# Mutational analysis of a minibinder against a *Sphingomonas* Uma2 family endonuclease

Target sequence (possibly one domain of the protein): MSPQHRPQGYLKDELAYRLRRKLKDRETPLHVATEQSVAILPHSEPQPDIILTTEPRGAGAIPVDSVALVVEVSASTLRFDLEDKARMYAAAGVPEYWVADVNARIIHRLWTPKGETYAERREGAFGEPIAAAAISGLAVETAGL

Starting binder, 83 residues: SDEERFRRLAREAERAIEAFARSGDERDRERASDLLDELEDLFVEIRDRPGADPALVERLLREYRRLTRAYFRAYDAYVEARQ

Modelled complex:
């Protein structure tokens, strides 16, 4: 009897690494932050797994208007990540939001925030390149995840 | 002074971003990006100095944010034009 799932932490680490590599190749002032909060006024400071931001490196909460992409790696909280968190990020104006579904092995991509919803949504399977819609030219390889 | 160093580099970065926005050339994009990287490094140095003036840090951060937003507007147009 063998579990076939990758640990949530490993997927988070690998996605962050691959995004960092792709940003370095593009020589862009965007960078990946992990383990940091996003300041969503008036009272929310969520700590998403992965953030792509223009905020200078350092401590403290990242202003939401500097955020280009938020990625959540989801195992047991998928409904909350796709509903409550998606509404929060859309209302805050985060241009694009990904939920990497550990169990189904797909990435839900949501973009074009309109009020409390994202107007666009697509799924991509692990193993295929996943392109960011709001960051022109950025695609991350997911083979081997 | 630290503020004078930052302002000089920020003006250089701003001119590079404007040149990139006008030309759409890869060389101009690279120069603008490099200058923004240098500006971030300088900002971090100033912010992390013991006794850093919070009002100065806030002014410099606001300027840095303004310049990065301008760069990404030009960058999106640059990528779109090459499709």
């Amino acid at each position: 009897m063998s579990p076939q799932h990758r640990p949530q932490g490993y997927l988070k680490d690998e996605l962050a690494y691959r995004l960092r590599r792709k940003l370095k190749d593009r020589e862009t002032p965007l960078h990946v932050a992990t383990e940091q909060s996003v300041a969503i006024l008036p009272h929310s400071e969520p700590q998403p797994d992965i953030i792509l931001t223009t905020e200078p490196r350092g401590a403290g909460a990242i202003p939401v208007d500097s955020v280009a992409l938020v990625v959540e790696v989801s195992a047991s909280t998928l409904r909350f990540d796709l509903e409550d968190k998606a509404r929060m990020y859309a209302a805050a104006g985060v241009p694009e939001y990904w939920v990497a579904d550990v169990n189904a092995r797909i990435i839900h991509r949501l973009w074009t925030p309109k009020g409390e919803t994202y107007a666009e949504r697509r799924e991509g399977a692990f193993g295929e390149p996943i392109a960011a819609a709001a960051i022109s030219g950025l695609a991350v390889e997911t083979a081997g995840l | 002074s630290d503020e004078e160093r930052f302002r000089r580099l920020a003006r250089e970065a701003e001119r590079a971003i404007e040149a990139f926005a006008r030309s759409g050339d890869e060389r101009d994009r690279e120069r603008a990006s490099d200058l923004l990287d240098e500006l971030e490094d300088l900002f971090v140095e100033i912010r992390d100095r013991p006794g850093a003036d919070p009002a100065l840090v806030e002014r410099l951060l606001r300027e840095y944010r303004r310049l990065t937003r301008a760069y990404f507007r030009a960058y999106d147009a640059y990528v779109e034009a090459r499709q």

The site consists mostly of target loops. In the starting design, binder helix 2 runs past the target's Arg26–Pro29 segment toward its Pro56 and Arg57, while helix 3 meets target Pro29, Leu30, Thr54–Pro56 and Ser136. All structures and binding effects described here are computed and await experimental confirmation.

Mutations always refer to the binder. Each variant is made from, and compared with, the best design so far, called the working design.

## p.Glu30Arg + p.Glu40Leu + p.Phe43Val + p.Arg69Glu

Binder Glu30 lies near the like-charged target Glu27, and binder Arg69 grazes target Asp65. Binder Glu40 and Phe43 pack against target Pro56, and Glu40 also forms a salt bridge and a backbone hydrogen bond with target Arg57. Predicted affinity decreases. The variant cannot be placed reliably, so the responsible mutation is unknown.

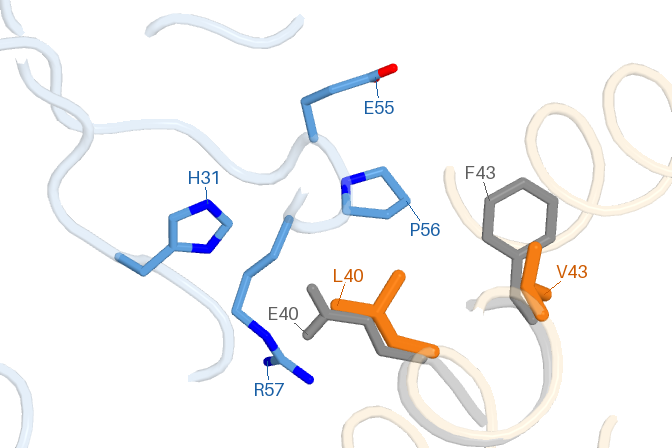
p.Glu40Leu and p.Phe43Val on the earlier pose near target Pro56 and Arg57, with old side chains gray, new ones orange and target residues blue. Here and below, any dashes link polar atoms that lie close in one sampled model; only those that persist from model to model count as bonds in the text.

## p.Glu30Arg + p.Phe72Leu

Binder Glu30 again starts beside target Glu27, while binder Phe72 rests on target Pro29, Leu30 and Thr54. Computed binding goes up sharply, and this becomes the working design. Arg30 finds no steady partner, Leu72 packs on target Thr28, and binder Tyr71 gains contacts with target Glu27 and Thr28. Relief of charge repulsion and a closer fit around the smaller leucine are both plausible, but cannot be separated.

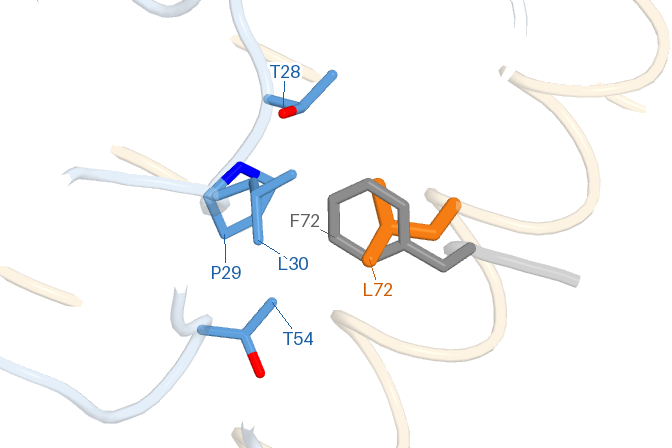
p.Phe72Leu with target Thr28, Pro29, Leu30 and Thr54.

## p.Tyr64Ala + p.Glu80Gln

Binder Tyr64 packs against target Pro56, and binder Glu80 hydrogen-bonds to target Ser136. The variant comes out far behind in the prediction, with no dependable pose. Aromatic rings stack well on proline, so losing the tyrosine is the likelier cause, although neither mutation is tested alone.

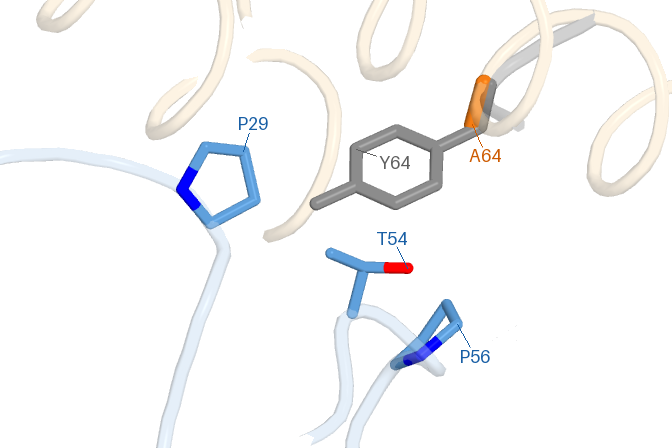
p.Tyr64Ala on the earlier pose, with target Pro29, Thr54 and Pro56.

## p.Glu40Leu + p.Arg65Leu + p.Tyr75Lys + p.Val79Tyr

Binder Glu40 and Arg65 form salt bridges with target Arg57 and Glu55, respectively. Binder Tyr75 contacts target Arg26 and Thr28, and binder Val79 touches target Ser136. Together the mutations are predicted to destabilize the complex severely. Its geometry becomes uncertain, perhaps because two ion pairs and an aromatic contact are removed at once.

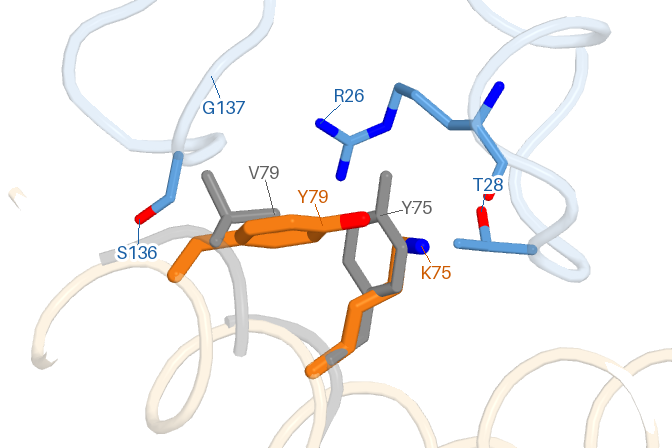
p.Tyr75Lys and p.Val79Tyr on the earlier pose, with target Arg26, Thr28 and Ser136.

## p.Ser33Asp

Binder Ser33 hydrogen-bonds to the backbone of target Glu27. With aspartate here, predicted affinity decreases greatly. Asp33 gains a hydrogen bond to the backbone of target Thr28, but presses a negative charge against Glu27, and binder Leu72 loses its contact with Thr28. The repulsion probably outweighs the new bond.

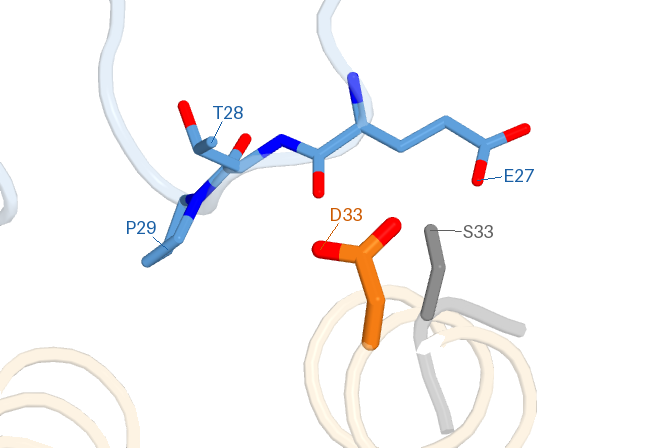
p.Ser33Asp with target Glu27, Thr28 and Pro29.

## p.Glu40Ala

Binder Glu40 packs on target Pro56 and pairs with target Arg57. The alanine variant is a much poorer predicted binder and adopts no reliable position. A methyl group presumably reaches too little of the proline, and it offers no charge to the arginine.

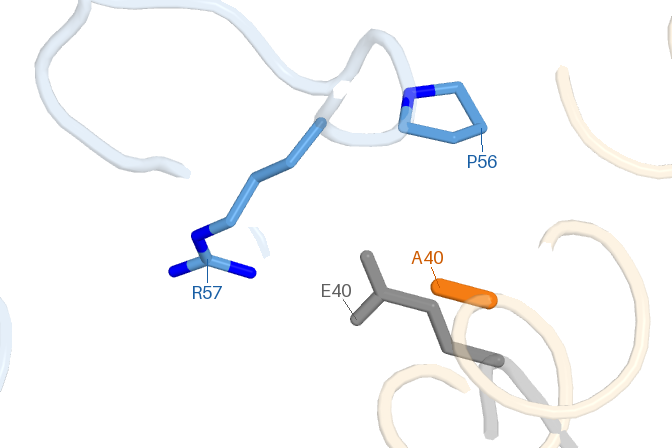
p.Glu40Ala with target Pro56 and Arg57.

## p.Leu36Tyr + p.Leu61Glu

Binder Leu36 only brushes target Pro29, whereas binder Leu61 packs against target Pro56. Computed binding goes down steeply, and the model cannot settle on a pose. Glutamate may be ill suited to a nonpolar contact close to target Glu55, though the bulky tyrosine could also interfere.

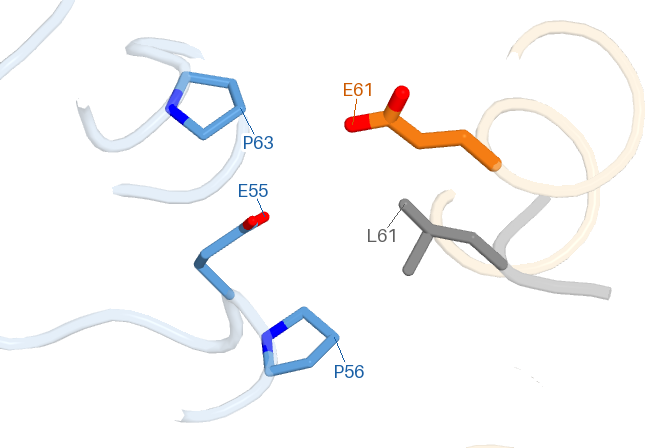
p.Leu61Glu with target Glu55, Pro56 and Pro63.

## p.Leu36Gln + p.Glu40Asp + p.Leu61Asp + p.Tyr64Val

Binder Leu36 lightly touches target Pro29, and binder Glu40, Leu61 and Tyr64 all pack on target Pro56. This combination is predicted to destabilize the complex strongly. No trustworthy arrangement emerges, plausibly because three side chains around the proline become shorter or more polar.

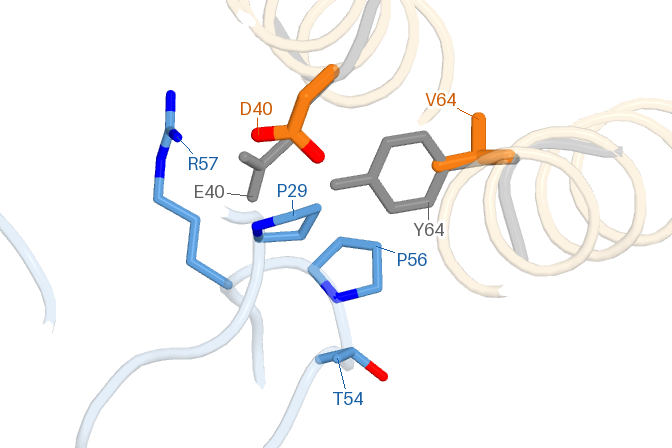
p.Glu40Asp and p.Tyr64Val on the earlier pose, with target Thr54, Pro56 and Arg57.

## p.Leu61Tyr + p.Tyr64His + p.Leu72Lys + p.Tyr75Glu

Binder Leu61 and Tyr64 contact target Pro56. Binder Leu72 and Tyr75 contact target Thr28, with Tyr75 also reaching target Arg26. In the prediction the variant falls far behind, and its placement is unresolved. Reshaping the proline contact while charging two packing positions may disturb both parts of the interface.

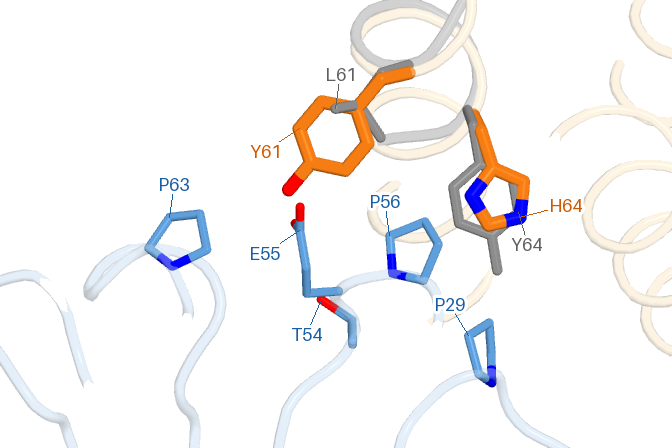
p.Leu61Tyr and p.Tyr64His on the earlier pose, with target Thr54, Glu55 and Pro56.

## p.Val44Thr + p.Tyr71Gly + p.Leu72Ile + p.Glu80Ile

Binder Val44 packs on target Arg57, binder Tyr71 engages target Glu27–Pro29, binder Leu72 touches target Thr28, and binder Glu80 bonds to target Ser136. The result is a poorer predicted binder. Ile72 packs on target Pro29, Leu30 and Thr54, but the other three positions keep only marginal contacts. Loss of the tyrosine ring may contribute most.

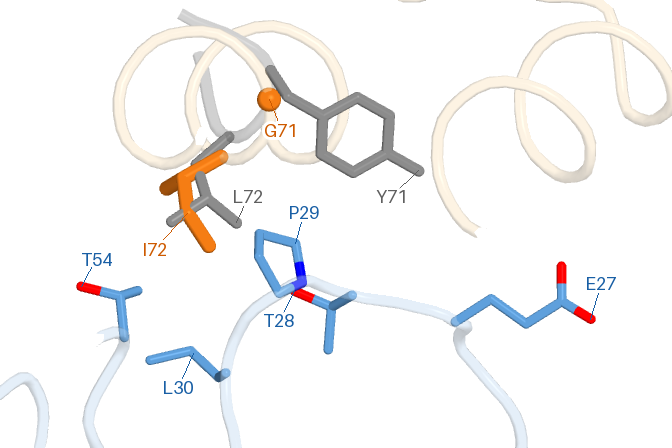
p.Leu72Ile and p.Tyr71Gly with target Glu27–Leu30 and Thr54.

## p.Arg47Ala

Binder Arg47 hydrogen-bonds to the backbone of target Arg57. Its replacement brings a large decrease in predicted affinity and leaves the binding mode undefined. Because this is the only mutation, the long hydrogen-bond donor appears important for anchoring the target loop.

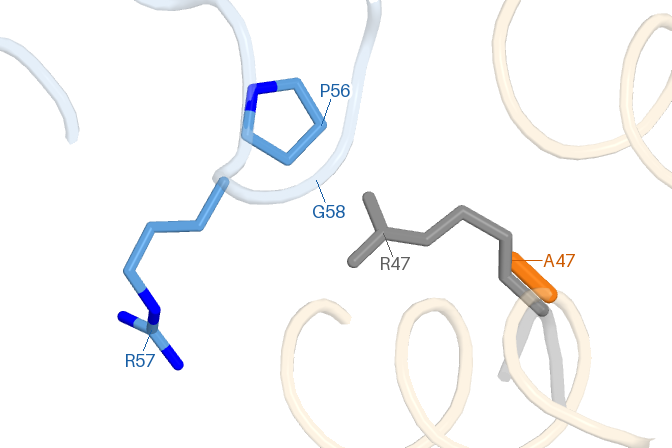
p.Arg47Ala with target Pro56, Arg57 and Gly58.

## p.Asp76Trp

Binder Asp76 makes only glancing contact with target Arg26 and Ser136. Tryptophan is predicted to stabilize the complex greatly and is carried forward. The pose shifts: Trp76 packs on target Ala68 and Pro95, binder Arg30 forms a salt bridge with target Glu27, and binder Tyr71 loses its hydrogen bond to that residue. The ring probably buries a nonpolar patch that aspartate could not use.

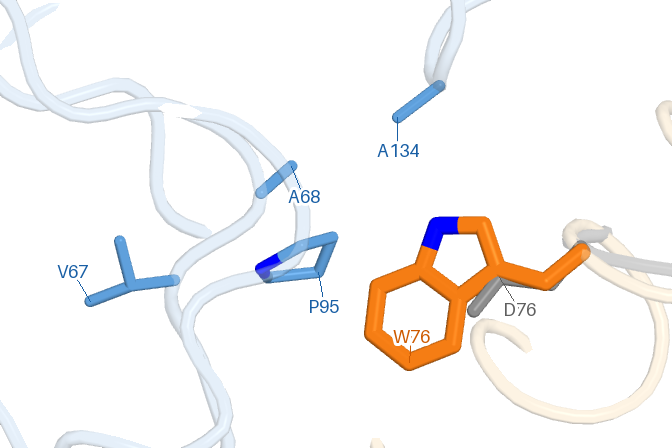
p.Asp76Trp with target Val67, Ala68, Pro95 and Ala134, the old binder laid onto the new pose.

## p.Thr68Ala + p.Trp76Phe

Binder Thr68 packs on target Thr54, and binder Trp76 on target Ala68 and Pro95. Predicted affinity increases, giving a new working design. The binder's Ala68 scarcely touches target Thr54, while Phe76 retains both of tryptophan's partners and adds target Ala134. Binder Tyr64 and Gln83 gain hydrogen bonds to the backbone of target Thr54 and Ala133, respectively. Either smaller side chain might let helix 3 seat more closely.

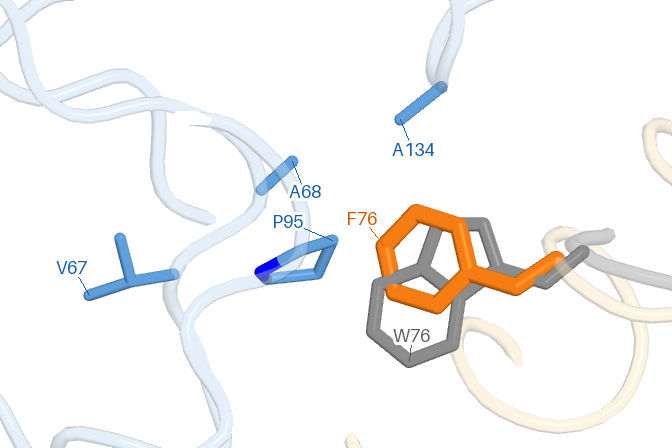
p.Trp76Phe with target Val67, Ala68, Pro95 and Ala134.

## p.Arg30Glu + p.Phe76Asp

Binder Arg30 pairs with target Glu27, and binder Phe76 covers target Ala68, Pro95 and Ala134. Restoring both starting residues sends computed binding far down. Neither acid makes more than a faint contact. The loss probably reflects the missing aromatic packing, consistent with the single mutation at position 76, and perhaps also the broken salt bridge.

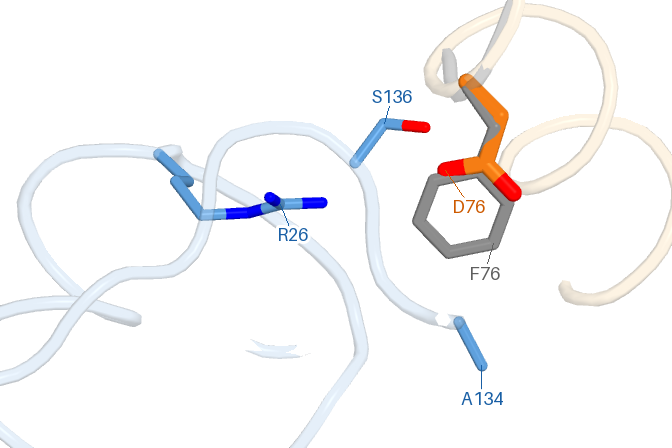
p.Phe76Asp with target Arg26, Ala134 and Ser136, the old binder laid onto the new pose.

## p.Arg30Leu + p.Asp37Ala + p.Arg65Tyr + p.Arg69Ala

Binder Arg30, Arg65 and Arg69 form salt bridges with target Glu27, Glu55 and Asp65, respectively, while binder Asp37 skims target Thr28 and Pro29. This variant is a far poorer predicted binder, without a credible pose. Removing three ion pairs probably spoils the charge match with the target's acidic side chains.

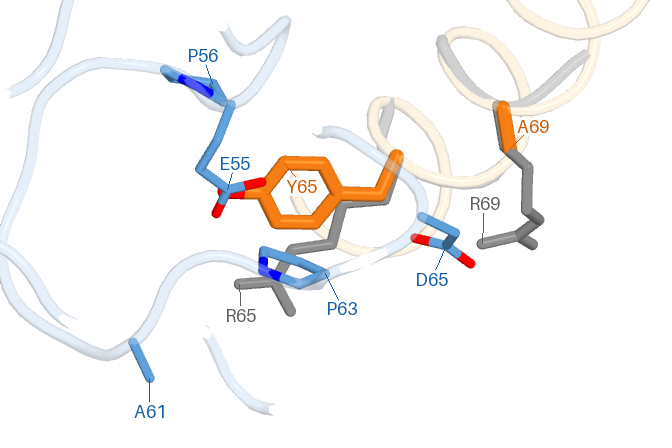
p.Arg65Tyr and p.Arg69Ala on the earlier pose, with target Glu55, Pro63 and Asp65.

## p.Asp34Arg

Binder Asp34 sits near the like-charged target Glu27. With arginine, predicted affinity is essentially unchanged, and the mutation is not retained. Arg34 forms a salt bridge with Glu27, while binder Phe76 loses contact with target Ala134. These effects may cancel, or a second partner for Glu27 may add little.

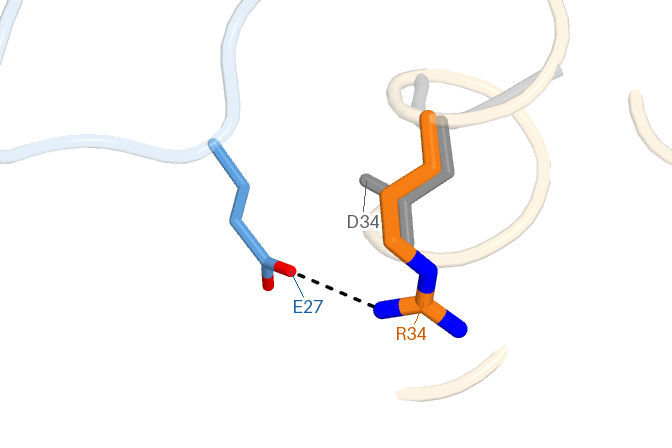
p.Asp34Arg with target Glu27.

## p.Arg29Lys + p.Ser33Gly + p.Asp34Arg + p.Glu40Leu

Binder Arg29 and Ser33 hydrogen-bond to the backbone of target Glu27, Ser33 also to that of target Thr28, and binder Asp34 lies near Glu27. Binder Glu40 now contacts target His31 and Pro56, with no salt bridge to target Arg57. The variant comes out ahead in the prediction and becomes the working design.

Lys29 and Gly33 touch the target only lightly, Arg34 pairs with Glu27, and Leu40 packs on Pro56. Binder Asp37 and Tyr64 gain packing on target Thr28 and Thr54, respectively. Leucine may suit the proline now that position 40 no longer pairs with Arg57, but its earlier appearances were in losing combinations, and no single mutation can be credited here.

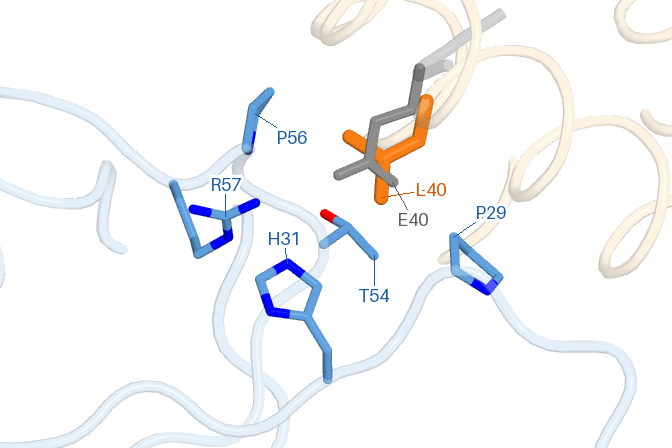
p.Glu40Leu with target His31, Pro56 and Arg57.

## The resulting design

The best design overall carries p.Arg29Lys + p.Glu30Arg + p.Ser33Gly + p.Asp34Arg + p.Glu40Leu + p.Thr68Ala + p.Phe72Leu + p.Asp76Phe. It is a far better predicted binder than the starting design, and its interface is modelled with confidence.

Final sequence: SDEERFRRLAREAERAIEAFARSGDERDKRRAGRLLDELLDLFVEIRDRPGADPALVERLLREYRRLARAYLRAYFAYVEARQ

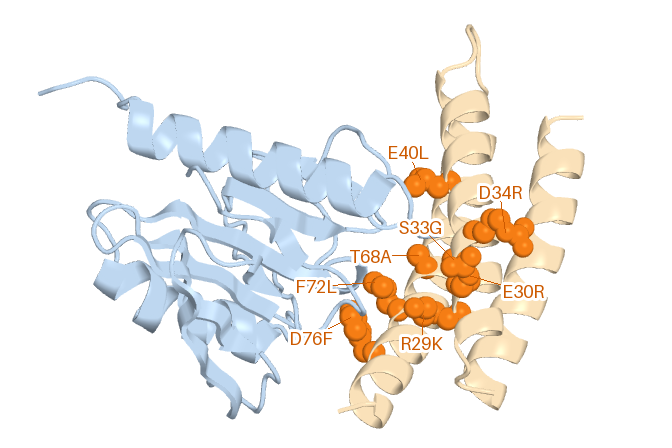
The final complex, with the target pale blue, the binder pale orange and side chains that differ from the start as orange spheres.

## What the predictions favor at this site

The predictions favor nonpolar or aromatic cover over the target's prolines. Binder Leu40, Phe43, Leu61 and Tyr64 surround target Pro56, and binder Leu36 and Tyr71 meet target Pro29. An aromatic residue at binder position 76, against target Ala68 and Pro95, gives the clearest isolated gain. Nearby, binder Leu72 packs on target Thr54 and Ser66, while binder Tyr75 and Val79 engage target Ala134–Ser136.

Around this packing, the predictions favor arginines. Binder Arg47 bonds to the backbone of target Arg57, binder Arg65 and Arg69 pair with target Glu55 and Asp65, and binder Arg30 and Arg34 share target Glu27, although Arg34 alone brings no gain.

The changes to avoid are an acid at binder position 33, beside target Glu27, and truncation of binder positions 40 or 47 to alanine, each of which greatly lowers predicted affinity by itself. Aspartate at position 76 is also disfavored. Evidence from combined mutations further argues against shortening or charging the nonpolar side chains around target Pro56, and against removing the arginines that face the target's acids.